# Nanobody contacts on an Actinomycetes ATP-binding protein

The target was an ATP-binding protein from Actinomycetes, possibly a single domain of it, and the binder was a 118-residue nanobody (VHH). All structures and outcomes here came from computational models, and none was checked by experiment.

Target sequence: MTPQAAQAAVDSACRRLRLPTVRAVIDEAVKVAEREQLTSHGFLAELLLAECDDRDRRSTLRRVAAAGFPRQKWLGDFDF

Starting nanobody: QVQLVETGGGLVQAGGSLRLSCATSGFPIAFYTMGWYRQAPGKERELVASIAVTGSTEYADSVKGRFTISRDNAKNTISLEMNSLKPDDTAVYYCNIEGFTRGYGYNWGQGTQVTVSS

A model of the two together, with the target as the first chain:
């Protein structure tokens, strides 16, 4: 598989699997992985865990907004 | 070794501007939500701005519209542009990961002092 085909396949799979965080960061994440000399498992773990963390953050933001909490209170009260 | 080095603080008159910078090492920020915190004398450290891995930002109400957080993942740096500064913004400013994840978030830099005079 060529690098261009791999890049397109990752983009398409992220859309199908609903991985918007991976899709948004993948090109930059690859460069960071090369610079930091991450192992293949290390890179994949960091990437997938970033998706999990961002998904949880978005879910928390939606629940706080729906409950009517001020954003300043959310940033101070729920992150601790 | 995780290191966070904050720079760019100083003394400025009310209404003025400053730009803070945070150089990080020991972890790649590209995979983490990053934040700027501040701590005024006698107060607890508070998160004032955060920036997600996607670039999405959130701000405390007290700074919204005046502060802008940004990140440069290639340089492992985050920045805080502060405009329309008020005396109430006087604090030591710190950068860090937002929360604890994957063993990170425990280390703090020395911070950078921002003093806003009337």

The site was mostly helical. It included a hydrophobic patch around target Val25, Ala29, Val32, Leu38 and Leu47, an acidic stretch of Glu46, Asp53, Asp54 and Asp56, and a basic patch at Arg57 and Arg71. In the starting model, the nanobody's CDR1 faced the hydrophobic patch, CDR2 reached the basic patch, and CDR3 lay along the acidic stretch.

Numbering is sequential along each chain and follows no antibody scheme. Each variant was built from the best design so far, called the reference, and compared with it.

## The basic patch and the acidic stretch

The binder was changed by S50D in CDR2, and what followed for predicted binding was enhancement. Binder Ser50 had hydrogen-bonded to target Arg57, whereas the aspartate formed salt bridges with both Arg57 and Arg71. A negative charge probably suited the space between these arginines. Binder Ser56 also gained hydrogen bonds to target Arg57, while binder Glu98 lost its salt bridge to it. This variant became the reference.

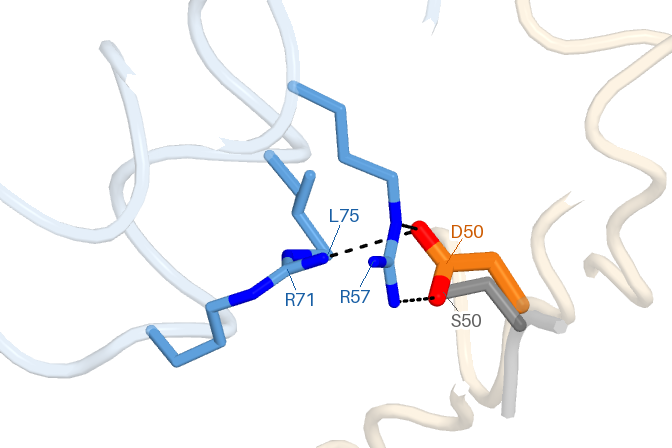
S50D with target Arg57, Arg71 and Leu75, showing the old side chain in gray, the new one in orange and target residues in blue. Each close-up shows one of several predicted models, with close polar atoms joined by dashes; some don't hold up in repeat predictions, and the text doesn't count them.

For Y32H, Y59L and F100A together, predicted affinity was compromised. In CDR1, histidine did not keep the hydrogen bond from binder Tyr32 to target Glu46. In CDR3, alanine gave up the contacts of binder Phe100 with target Asp53, Asp56, Arg57 and Trp74. Binder position 59 only grazed target Arg71 before and after, but binder Asp50 lost its salt bridge to that arginine. Any of these losses could have contributed, and the reference was kept.

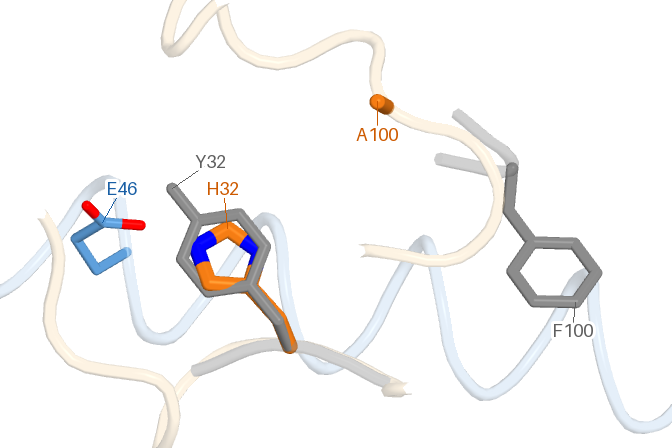
F100A and Y32H with target Glu46, the old binder laid onto the new pose.

The variant with P28L, G99S and F100N was modelled as probably a better binder. In CDR1, Leu28 rested against target Glu36 and Leu38, where proline had met Val32 and Glu36. In CDR3, Ser99 gained a hydrogen bond to target Asp53, and Asn100 traded the phenylalanine's broad contact for a hydrogen bond to target Asp56. Small donors plausibly suited this acidic surface, though no single replacement could be credited. All three were carried forward.

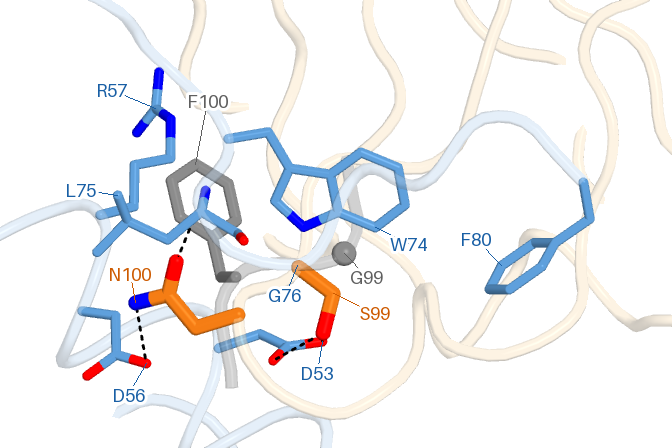
F100N and G99S with nearby target residues, including Asp53, Asp56, Arg57 and Trp74.

The binder was next changed by S99D, G103S and Y104R, all in CDR3, and the predicted result was impairment. Binder Asp99 lost the serine's hydrogen bond to target Asp53, perhaps because the like charges repelled. Binder Ser103 found no lasting partner. Binder Arg104 formed a salt bridge with target Asp79, where tyrosine had only brushed Phe78 and Phe80. The nanobody also moved, and its Ser56 lost the hydrogen bonds to target Arg57. The reference stood.

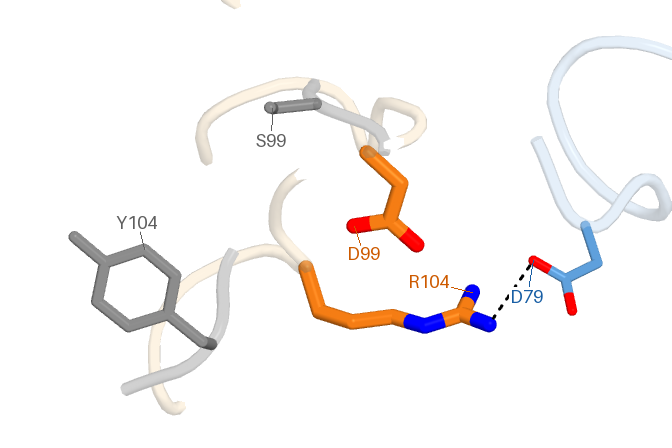
S99D and Y104R with target Asp79, the old binder laid onto the new pose.

## CDR2 and the neighboring CDR1 surface

Predicted affinity for T54I in CDR2 was reduced. Threonine and isoleucine both lay against target Thr21, so the contacts did not explain the decline. The binder kept Thr54.

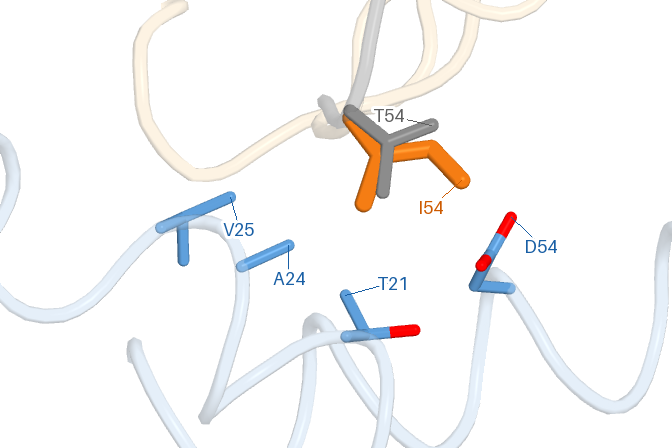
T54I with target Thr21, Ala24, Val25 and Asp54.

The pair A30F and A52N gave what was probably a better binder, according to the model. In CDR1, Ala30 had reached only target Val32, but the phenylalanine spread across Val25, Glu28, Ala29 and Val32. In CDR2, Asn52 kept the alanine's contact with target Arg57 and added a hydrogen bond to target Asp54. The ring appeared to cover exposed nonpolar surface on the helix, while the amide supplied a donor to a carboxylate. Although the nanobody shifted and its Asn73 left target Glu28, this variant became the reference.

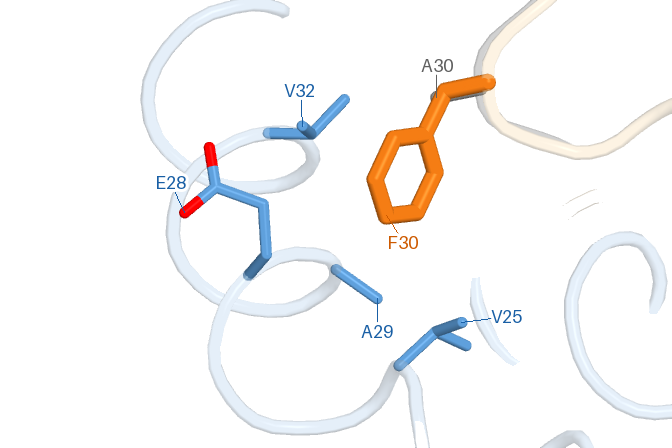
A30F with target Val25, Glu28, Ala29 and Val32.

Changing the binder by E58Y in CDR2 had no net effect on predicted binding. Binder Glu58 had lain against target Leu61, and the tyrosine touched both Leu61 and Arg71 in a shifted pose. The position seemed to tolerate either an acid or an aromatic ring. The replacement was not adopted.

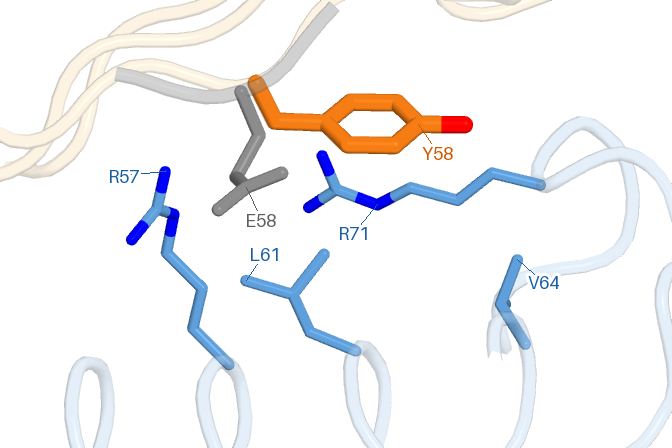
E58Y with target Arg57, Leu61, Val64 and Arg71.

## Contacts across the three loops

For F30L with F31R, predicted affinity was severely compromised. Binder Phe30 had covered the helix from target Val25 to Val32, and binder Phe31 had sat among target Ala29, Leu38, Glu46 and Leu47. The variant could not be placed reliably on the target, so its contacts were unknown. Removing both rings and bringing a charge to a largely nonpolar patch was a plausible cause. The reference was kept.

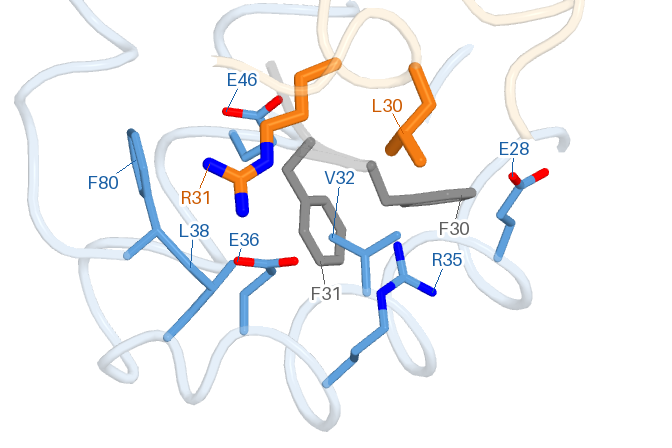
F31R and F30L with nearby target residues, including Glu28, Val32, Leu38 and Glu46.

The S99Q variant was predicted to be probably a worse binder. Glutamine did not reproduce the hydrogen bond from binder Ser99 to target Asp53. The nanobody moved, and its Asn100 also lost the bond to target Asp56. Glutamine can donate hydrogen bonds, so the position probably called for a donor of serine's short reach. Ser99 stayed.

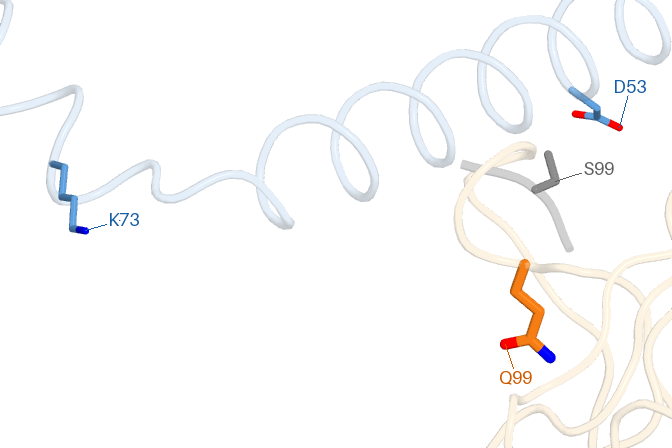
S99Q with target Asp53 and Lys73.

When the binder was changed by D50H, predicted binding was impaired. Histidine still touched target Arg57, but the salt bridges to Arg57 and Arg71 were gone. In the altered pose, binder Ser56 lost its backbone hydrogen bond to target Arg57. Aspartate had now outperformed both serine and histidine, which pointed to its negative charge as the useful feature, and it was retained.

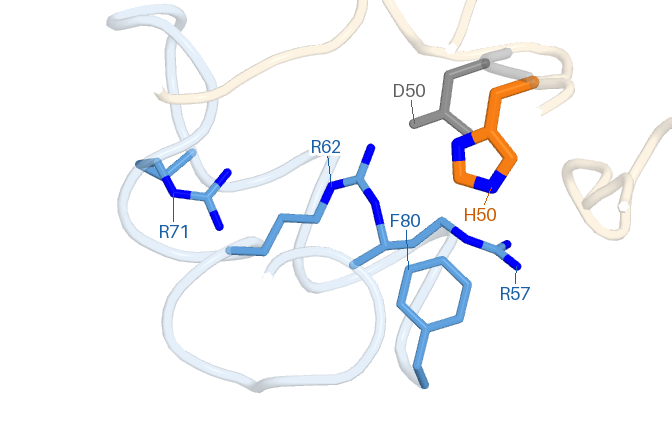
D50H with target Arg57, Arg62, Arg71 and Phe80.

Predicted affinity for G105Y in CDR3 was essentially unaltered. The glycine had only skimmed target Phe78, and the tyrosine made no persistent contact, although the pose changed. The position apparently lay at the margin of the interface. The reference remained as it was.

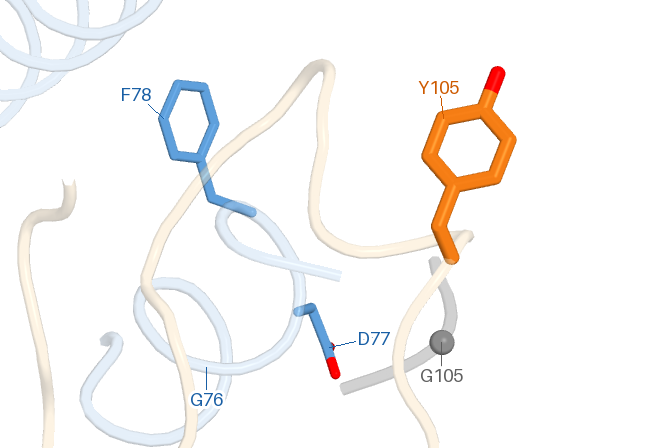
G105Y with target Gly76, Asp77 and Phe78.

## CDR1 and the hydrophobic patch

The combination of F31I and R102Q was modelled as probably a much worse binder. It removed the Phe31 ring from the hydrophobic patch. It also removed CDR3's Arg102, which had formed salt bridges with target Glu46 and Asp53 and leaned on target Leu49. No dependable binding arrangement emerged, and the costs of the two replacements could not be separated. Neither was kept.

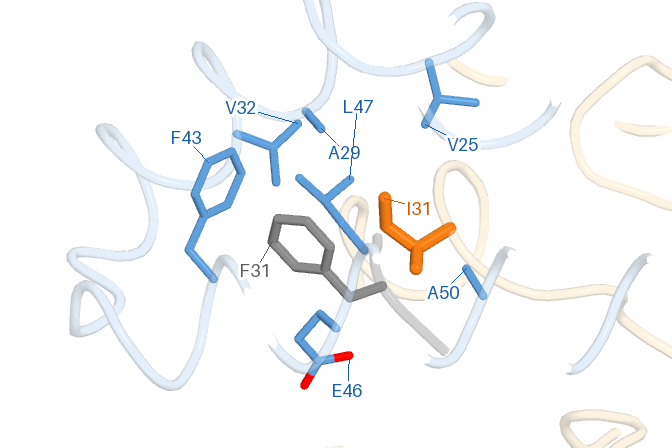
F31I with nearby target residues, including Ala29, Phe43, Glu46 and Leu47.

The binder was changed by F31N and Y32K, and a large impairment of predicted binding followed. Binder Asn31 hydrogen-bonded to the side chain and backbone of target Glu46, and binder Lys32 formed a salt bridge with it in place of the tyrosine's hydrogen bond. However, the phenylalanine's contacts with target Ala29, Leu38 and Leu47 disappeared, and binder Leu28 left target Leu38 as the nanobody moved. The polar bonds apparently could not make up for the lost nonpolar contact, and the reference stood.

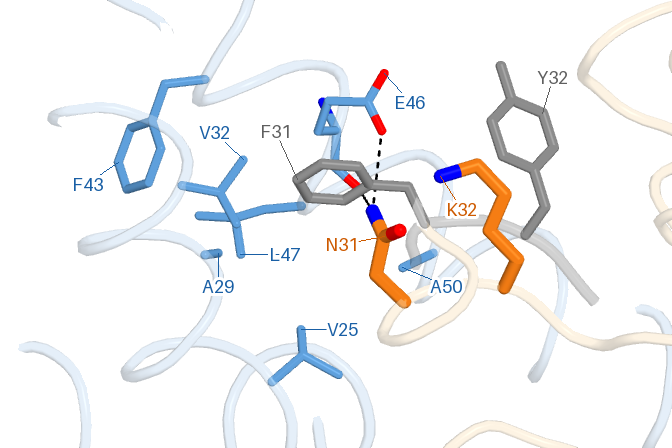
F31N and Y32K with nearby target residues, including Ala29, Val32, Glu46 and Leu47.

For F30V with T33A, predicted affinity fell sharply. Binder Val30 reached target Glu28, Ala29 and Val32 but missed Val25. Binder Thr33 had only lightly touched target Asp54 and Arg57, and alanine kept no stable contact. In the changed pose, CDR2 also loosened: its Asn52 no longer rested against target Asp54, and its Ser56 lost the hydrogen bonds to target Arg57. The pair was set aside.

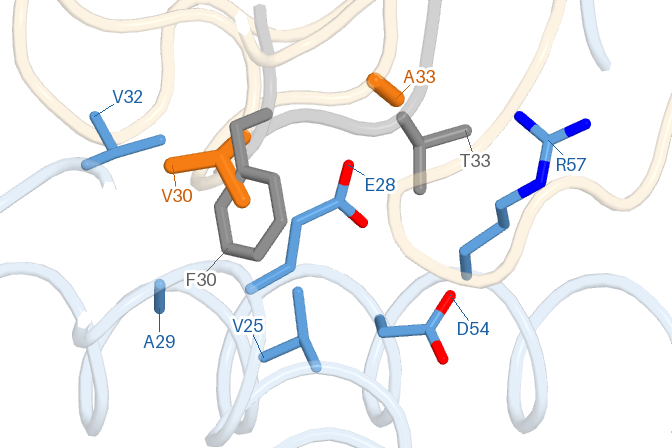
F30V and T33A with target Val25, Glu28, Ala29, Val32, Asp54 and Arg57.

F30V alone was probably a worse binder in the prediction. Valine kept target Glu28 and Val32 but lost Val25 and Ala29, suggesting that the ring's broad coverage mattered. The nanobody resettled, with its Leu28 gaining target Val32 and its Phe31 gaining target Phe43, but Phe30 remained preferable. The decline was smaller than with T33A included, which implied that binder Thr33 contributed more than its faint contacts suggested.

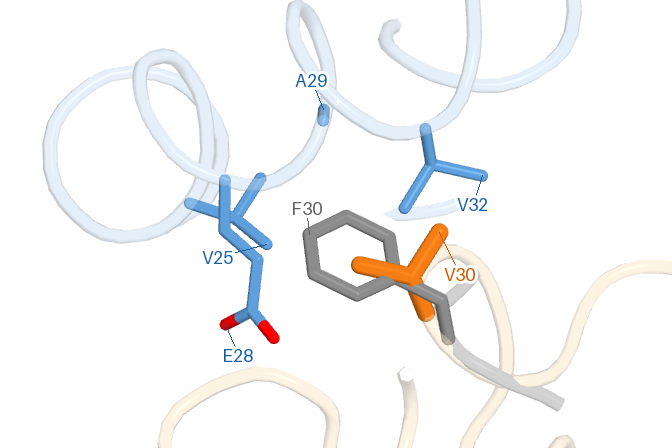
F30V with target Val25, Glu28, Ala29 and Val32.

Changing the binder by F30I and T33A greatly impaired predicted binding. Isoleucine touched the same target residues as binder Phe30, while binder Ala33 only grazed target Arg57, so the direct contacts explained little. The pose again changed, with binder Asn52 drawing away from target Asp54 and Arg57 and binder Ser56 losing its backbone bond to Arg57. Because both T33A variants disturbed these contacts, Thr33 may have helped to position CDR2. The reference was kept.

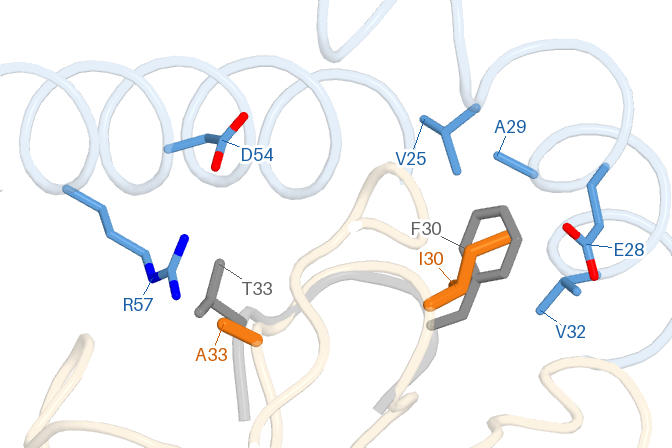
F30I and T33A with target Val25, Glu28, Ala29, Val32, Asp54 and Arg57.

Predicted affinity for F30V with E98I was compromised. Binder Val30 again lost target Val25 and Ala29 in a shifted pose. In CDR3, Glu98 had formed a salt bridge with target Arg71 and lain against Lys73, whereas isoleucine only brushed target Asp53. The outcome resembled that of F30V alone, so no separate cost of losing Glu98 was established. Neither replacement was adopted.

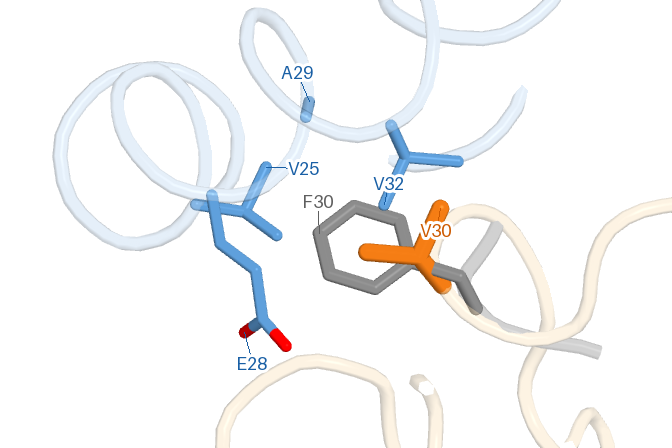
F30V, in the variant also carrying E98I, with target Val25, Glu28, Ala29 and Val32.

The variant with L28Q, F31N and Y32S was computed to be probably a far worse binder. Binder Gln28 gave up the leucine's contacts with target Glu36 and Leu38 and only grazed Arg35. Binder Asn31 again hydrogen-bonded to target Glu46, and touched Val25 and Ala50, but lost Ala29, Leu38 and Leu47. Binder Ser32 did not keep the tyrosine's bond to target Glu46. The nanobody moved, and this more polar CDR1 seemed poorly matched to the hydrophobic patch. The reference was unchanged.

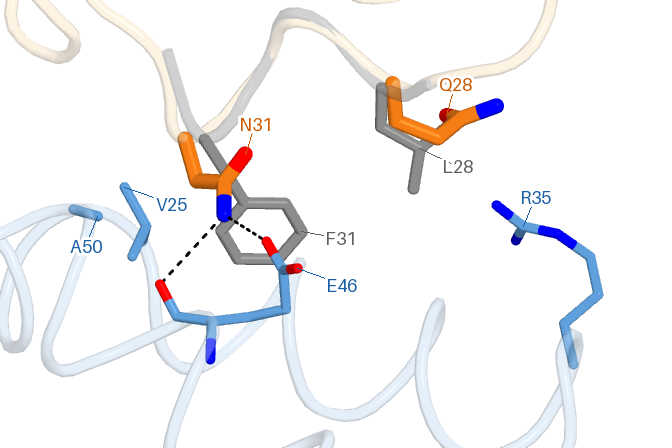
F31N and L28Q with target Val25, Arg35, Glu46 and Ala50, the old binder laid onto the new pose.

## The interface as a whole

The best design carried P28L, A30F, S50D, A52N, G99S and F100N. It was predicted to bind far better than the starting nanobody, and its interface was modelled with confidence.

Final nanobody: QVQLVETGGGLVQAGGSLRLSCATSGFLIFFYTMGWYRQAPGKERELVADINVTGSTEYADSVKGRFTISRDNAKNTISLEMNSLKPDDTAVYYCNIESNTRGYGYNWGQGTQVTVSS

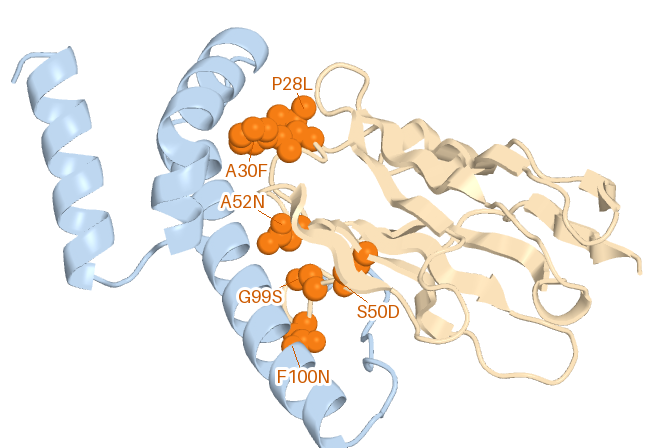
The final complex, with the target in pale blue, the binder in pale orange and side chains that differ from the start as orange spheres.

On the hydrophobic patch, the predictions favored large nonpolar side chains in CDR1: Leu28 beside target Leu38, Phe30 spanning target Val25 to Val32, and Phe31 against target Ala29, Leu38 and Leu47. Every variant that replaced Phe31 was predicted to bind far worse, although each carried other replacements too.

At the basic patch, they favored an acid at binder position 50, pairing with target Arg57 and Arg71. Along the acidic stretch, the favored design offered hydrogen-bond donors from Tyr32 to target Glu46, Asn52 to target Asp54, Ser99 to target Asp53 and Asn100 to target Asp56, with binder Arg102 bridging target Glu46 and Asp53. Of these donors, only Ser99 was tested alone.

Binder positions 58 and 105 accepted tyrosine without predicted gain. The predictions argued against shrinking Phe30 to valine, trading CDR1's nonpolar contacts for polar bonds, removing the charge of Asp50, lengthening Ser99 or making it acidic, and replacing Thr33 with alanine or Thr54 with isoleucine.